# Side-chain substitutions in a nanobody directed at a DUF721 protein

The target is a DUF721 domain-containing protein from Comamonadaceae, possibly shown here as a single domain. All structures and binding effects are computed, and none is measured.

Target sequence: MKPRHQHQFSLLQASENNPSLAQLMARQKASSVRLQAIEGLIPPMLRPLVKGGPFEDGAWCLMLSNNTTAAKMRQLLPIFEEKLRACGLEVKSIRLKVNRQI

Starting nanobody: QVQLQESGGGLVQPGGSLRLSCTASESPAIMLTVGWYRQISGKERELVARINMGSGNADYSDSVKGRFTITRDNTKNTVYLQMNSLKRGDTAVYYCNALLQEGSDYELIWGQGTQVTVSS

Computed backbone of the complex, before any changes:
Amino acid sequence: MKPRHQHQFSLLQASENNPSLAQLMARQKASSVRLQAIEGLIPPMLRPLVKGGPFEDGAWCLMLSNNTTAAKMRQLLPIFEEKLRACGLEVKSIRLKVNRQI
Amino acid sequence: QVQLQESGGGLVQPGGSLRLSCTASESPAIMLTVGWYRQISGKERELVARINMGSGNADYSDSVKGRFTITRDNTKNTVYLQMNSLKRGDTAVYYCNALLQEGSDYELIWGQGTQVTVSS
């Protein structure tokens, strides 16, 4: 029998009543745990320019502020993948996507 | 979405040869670097060979130098690993990966792996 605590699971209940919301929350959690795992490998000057993006079907996206950050971060992708694998957070791919703001 | 398809694995006797292929699906993305890695049972995945798709320069691990050759065919979006003089210690799942670029975006992707078994 699954344990249930009605008042303590209001966010869980909302997720169960809206499958699209539940899926979005799961993707955000999967992305944030992966960013936490590799965050120490990101040079301090670059960390504010990097945000976690979606994790779907083994593909993990990192959102970057500009092209220069992307060029630097691409050199670190193998180290990121290795760290993620060591932590049991495997990915099929890591994508660096530049946010095209003016 | 780019996908990598490995092929060419199988069972071979010591001293034999196999040729692995890694083909990228159709995409506007440019392959910058393609690598072959292997995972020997119970060990971490290790680099075997890597090729720069632009220059053609290749690097090899010490354990395969002189026996394995990585080559490219940019017209087919394919990279080959010719494995000669195979030893029982070469038994592993072989994976390719590719670093891709499309505009300002980069992506590191892995294939699904192909089994190579060297046994008599």

Numbering is sequential along each chain and follows no antibody scheme. In the starting model, the binder's CDR3 runs alongside a target strand, with binder Tyr106, Leu108 and framework Trp110 forming backbone hydrogen bonds to target Leu96, Ile94 and Lys92, respectively. Their side chains reach the neighbouring helical surface. At the periphery, binder Glu44 and Arg45 lie near like charges, target Glu82 and Arg85.

Each variant carries one binder substitution and is compared with the template, the best design up to that point.

## The CDR3 strand

Y106P replaces a tyrosine that rests on target Ala70, Arg74 and Leu96 and pairs with the Leu96 backbone. Relative to the template, predicted binding deteriorates sharply, and the variant cannot be placed reliably on the target. Proline lacks both the aromatic ring and a backbone NH, so packing and strand pairing probably suffer together.

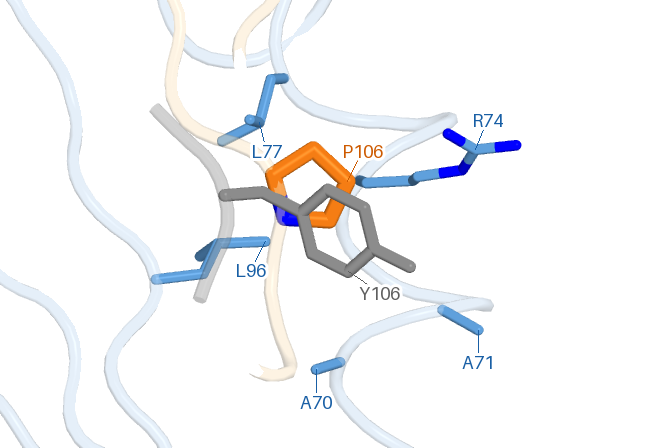
Y106P overlaid on the template pose near target Ala70, Arg74 and Leu96, with the old side chain gray, the new one orange and target residues blue. Throughout, dashed lines are the polar contacts of just the one model drawn; the text follows the consensus of the predictions, so the two can differ.

E107I removes a glutamate that hydrogen-bonds to target Ser93 and lies against Ser93 and Arg95. Under this substitution, predicted binding is much better, and the variant becomes the template. Ile107 packs against target Arg95, binder Glu102 gains a salt bridge to that arginine, and binder Asp105 gains contact with target Arg95 and Leu96. A β-branched side chain may steady the strand while leaving the arginine free to pair with neighbouring acids.

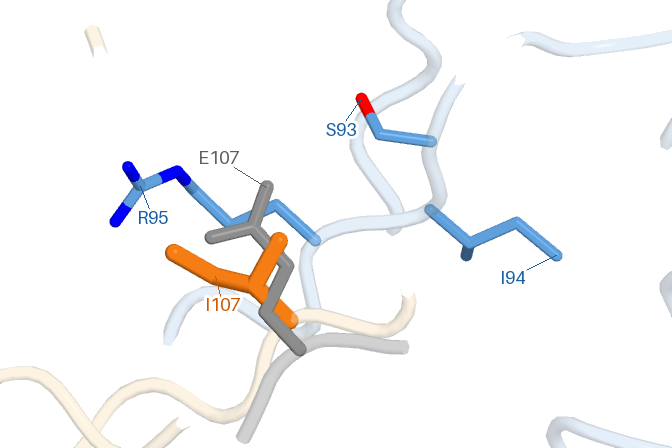
E107I beside target Ser93, Ile94 and Arg95.

L108D alters a leucine that contacts target Leu77 and pairs with the Ile94 backbone. The substitution is expected to make the binder far inferior to the template. No dependable complex emerges, plausibly because a carboxylate is poorly accommodated against a leucine and close to target Glu81.

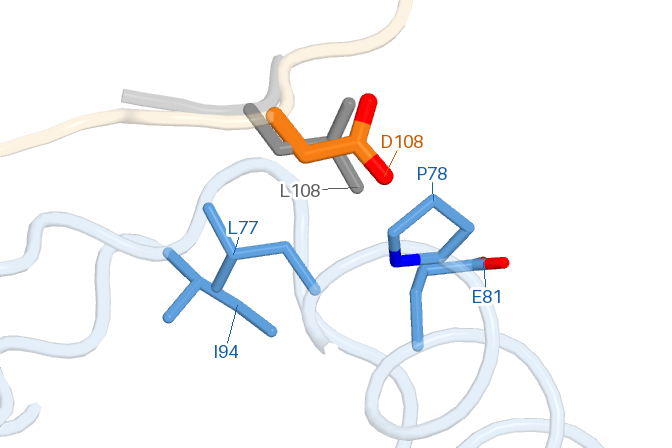
L108D overlaid on the template pose near target Leu77, Pro78, Glu81 and Ile94.

Y106W enlarges the ring that lies on target Ala70, Arg74 and Leu96. Modelled binding falls far below that of the template, and the binder's position becomes uncertain. The indole may be too large for the space between helix and strand, suggesting that aromatic character alone is insufficient.

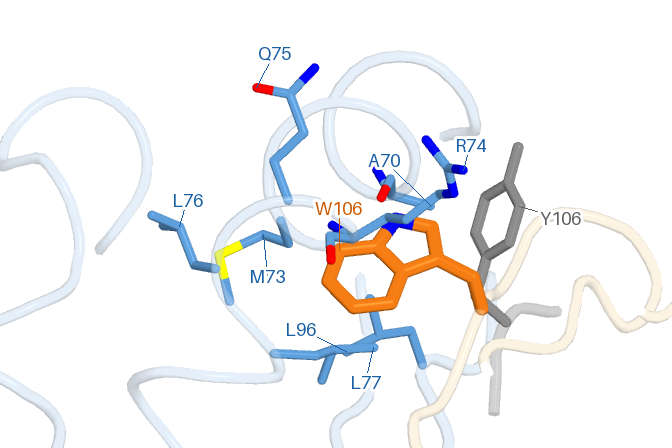
Y106W overlaid on the template pose near target Ala70, Arg74, Leu77 and Leu96.

## CDR3 along target Arg95 to Arg100

S104T adds a methyl group to a serine that touches target Val98. Predicted binding is essentially unaffected, and the template is retained. Thr104 only grazes target Asn67, Leu96 and Val98, so the added bulk appears to contribute little.

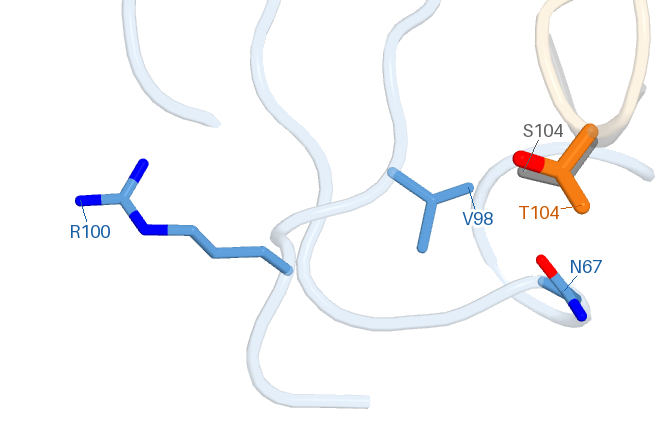
S104T near target Asn67, Val98 and Arg100.

I107W exchanges the isoleucine lying against target Arg95 for the largest aromatic residue. This is expected to leave the binder much weaker than the template. The model finds no convincing arrangement; tryptophan may crowd the target strand and displace the arginine from its acidic partners.

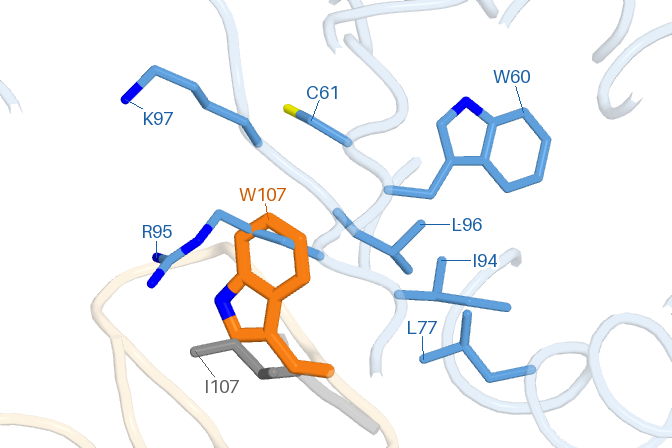
I107W overlaid on the template pose near target Trp60, Cys61, Arg95 and Lys97.

S104E places a longer, acidic side chain where serine contacts target Val98. Predicted binding improves, and the substitution joins E107I in the template. Glu104 keeps the Val98 contact, hydrogen-bonds to target Asn67 and forms a salt bridge with target Arg100. Its reach and charge probably supply what serine and threonine cannot.

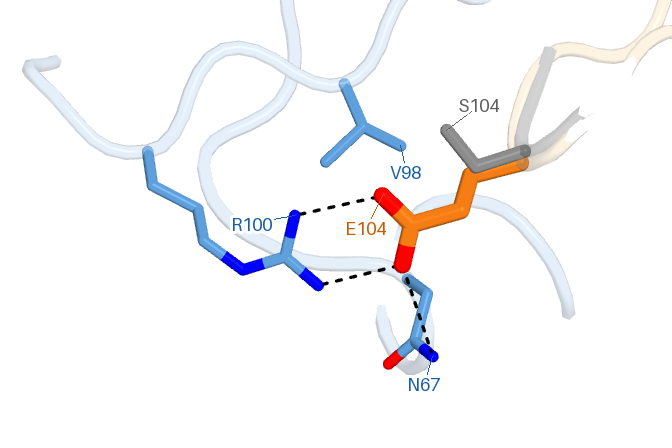
S104E near target Asn67, Val98 and Arg100.

Y106P is now introduced into this updated template, in which the tyrosine retains its packing on target Ala70, Arg74 and Leu96 and its backbone bond. Computed binding is again much worse, with no reliable placement. The gains at binder positions 104 and 107 evidently cannot offset a proline within the paired strand.

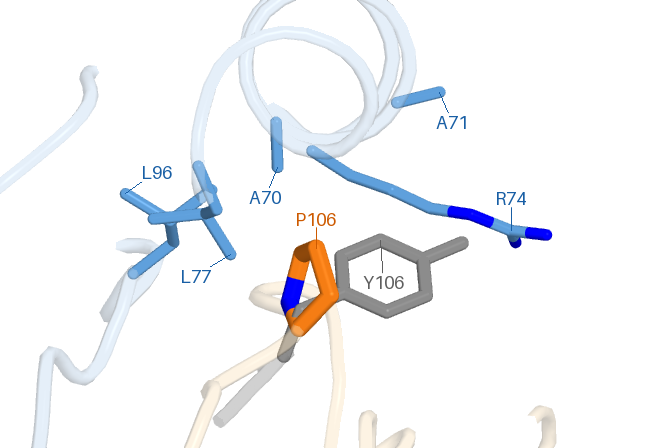
Y106P overlaid on the updated template pose near target Ala70, Arg74 and Leu96.

D105E lengthens an aspartate that packs along target Arg95, Leu96 and Lys97, forms salt bridges with Arg95 and Lys97, and hydrogen-bonds to the Val98 backbone. The variant is predicted to be far inferior to the template. Glu105 keeps the Arg95 salt bridge and still touches Lys97, but loses the Lys97 salt bridge and the Val98 hydrogen bond. Binder Glu104 also comes off target Val98. Since the charge is unchanged, the extra methylene most likely moves the carboxylate out of register.

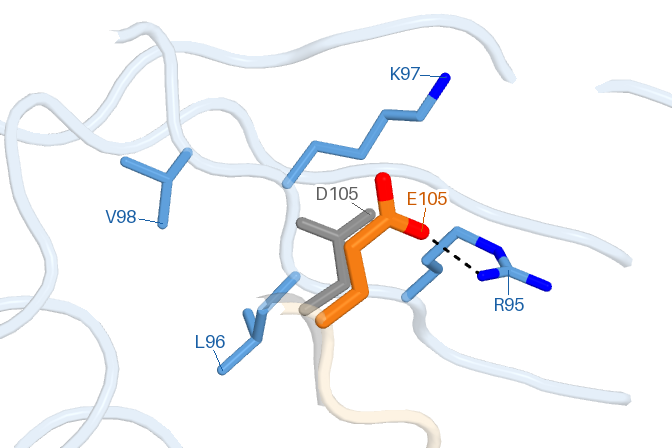
D105E beside target Arg95, Leu96, Lys97 and Val98.

## CDR1 and the middle of the CDR3 strand

M31P changes a CDR1 methionine that has no persistent contact with the target. Predicted binding deteriorates severely, and no well-defined complex is obtained. Contacts do not explain this, although proline could distort the binder's own loop structure.

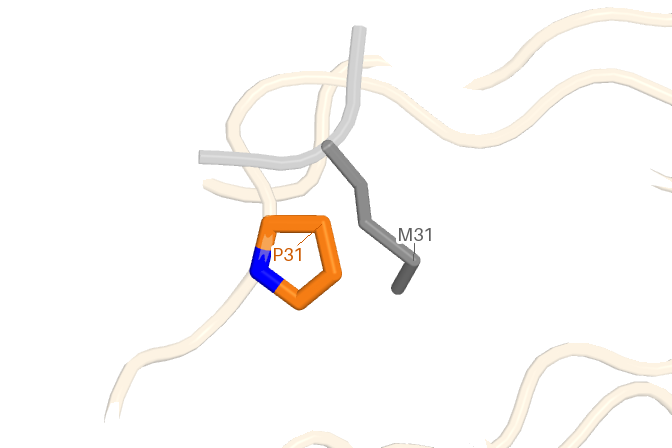
M31P, with no target residue close enough to be drawn.

I107D restores a negative charge where isoleucine packs against target Arg95. Under this substitution, modelled binding is far worse, and the docking is unreliable. Aspartate is a poor strand former and may compete with binder Glu102 and Asp105 for the arginine. With the glutamate and tryptophan results, this points to a preference for a compact, nonpolar residue.

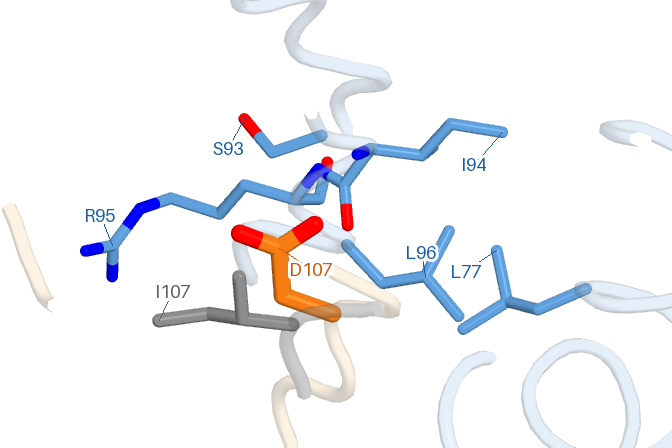
I107D overlaid on the template pose near target Ser93, Ile94 and Arg95.

L108Y introduces a ring in place of the leucine, which in this template touches target Leu77 and Glu81 and pairs with the Ile94 backbone. The variant is predicted to be on par with the template and is not carried forward. Tyr108 preserves those interactions and adds contact with target Pro78, while binder Tyr106 gains a hydrogen bond to target Arg74. The site seems to accept a larger, mostly hydrophobic side chain without rewarding the extra contacts.

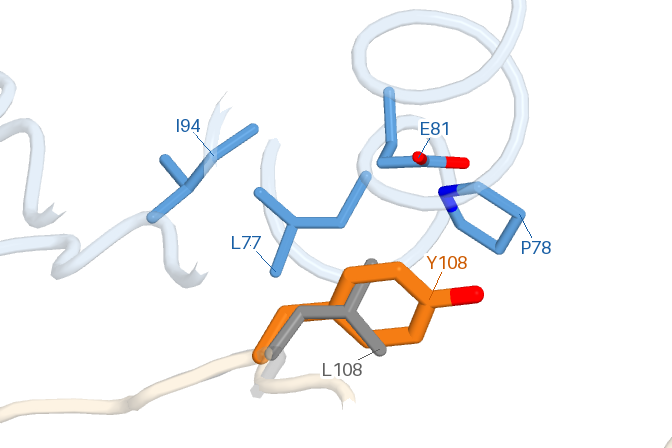
L108Y near target Leu77, Pro78, Glu81 and Ile94.

P28S replaces a CDR1 proline that makes no stable contact with the target. Predicted binding improves, and the substitution enters the template alongside S104E and E107I. Ser28 likewise stays clear of the target, so contacts offer no explanation; an indirect effect on loop conformation is possible.

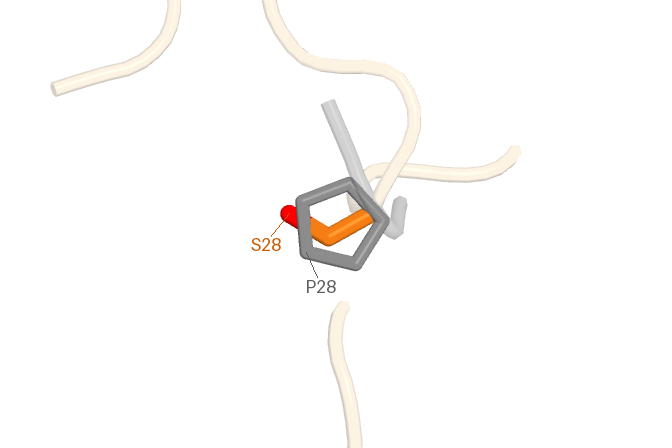
P28S, with no target residue near enough to appear.

## CDR3 around target Arg74 and Arg95

Y106R puts a positive charge in place of the ring lying on target Ala70, Arg74 and Leu96. Computed binding is much worse. Arg106 maintains the backbone bond and packs against target Arg74 and Leu96, but it loses Ala70 and brings a like charge close to Arg74. Binder Glu104 loses its contacts with target Asn67 and Val98, and binder Asp105 its hydrogen bond to Val98. Repulsion and the missing ring probably loosen this whole end of the interface.

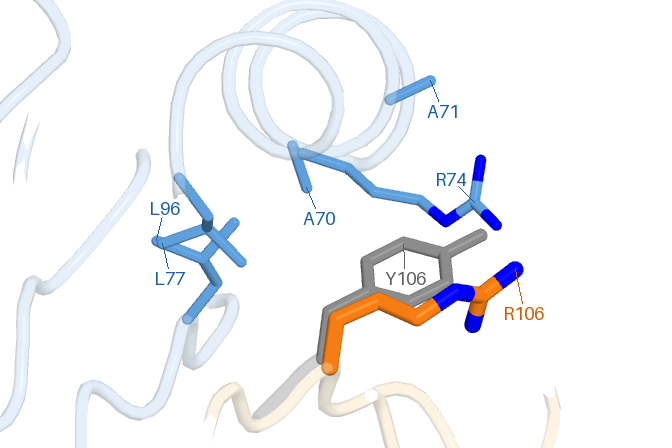
Y106R near target Ala70, Arg74 and Leu96.

D105Y replaces the aspartate that bridges target Arg95 and Lys97 and bonds to the Val98 backbone. The variant is expected to bind far less well than the template. Tyr105 lies against both basic residues, but the salt bridges and the hydrogen bond are gone. Binder Glu102 loses its salt bridge to target Arg95, and binder Glu104 trades its Asn67 hydrogen bond and Val98 packing for a backbone bond to Val98. Taken with D105E, this suggests that the site needs both the charge and the short length of aspartate.

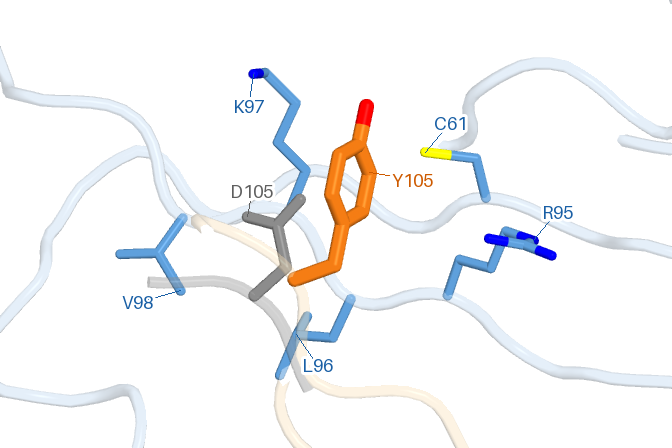
D105Y beside target Arg95, Lys97 and Val98.

L99W enlarges a CDR3 leucine that rests against target Arg74. Predicted binding deteriorates greatly, and the model cannot settle on a bound arrangement. The indole may crowd the target helix or disturb the shape of CDR3.

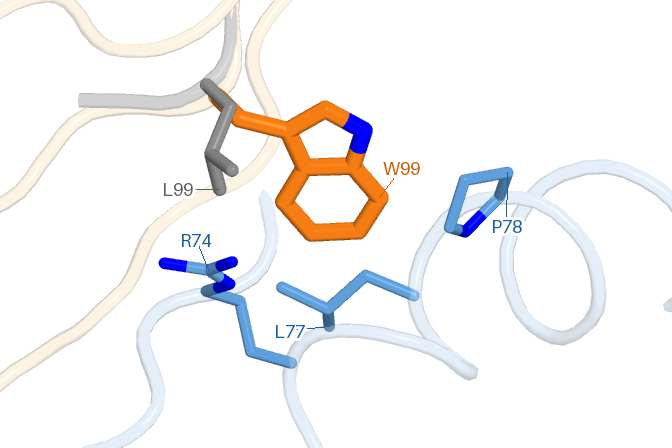
L99W overlaid on the template pose near target Arg74, Leu77 and Pro78.

## The resulting interface

The best design carries P28S/S104E/E107I. Its interface is modelled with confidence, and its predicted binding is far better than that of the starting nanobody.

Sequence of the best design: QVQLQESGGGLVQPGGSLRLSCTASESSAIMLTVGWYRQISGKERELVARINMGSGNADYSDSVKGRFTITRDNTKNTVYLQMNSLKRGDTAVYYCNALLQEGEDYILIWGQGTQVTVSS

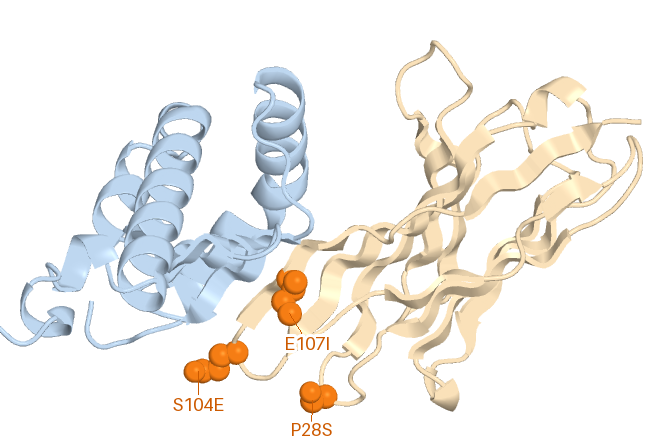
The whole final complex, with the target pale blue, the binder pale orange and the side chains that differ from the start as orange spheres.

The predictions favor a binder that pairs its backbone with target Lys92, Ile94 and Leu96 through positions 110, 108 and 106. Toward the target's helical surface, they favor tyrosine at 106, leucine or tyrosine at 108, and leucine over tryptophan at 99. Toward the basic residues of the target strand and adjoining loop, they favor isoleucine at 107 and precisely placed acids: Asp105 between target Arg95 and Lys97, and Glu104 reaching target Asn67 and Arg100. Binder Glu102 and Trp110 also form part of the interface, but neither is varied here. Away from the target, serine is preferred to proline at binder position 28, for reasons that remain unclear.

The same predictions argue against proline at binder positions 31 and 106, tryptophan at 99, 106 and 107, an acid at 107 or 108, arginine facing target Arg74, and a longer or aromatic replacement for Asp105.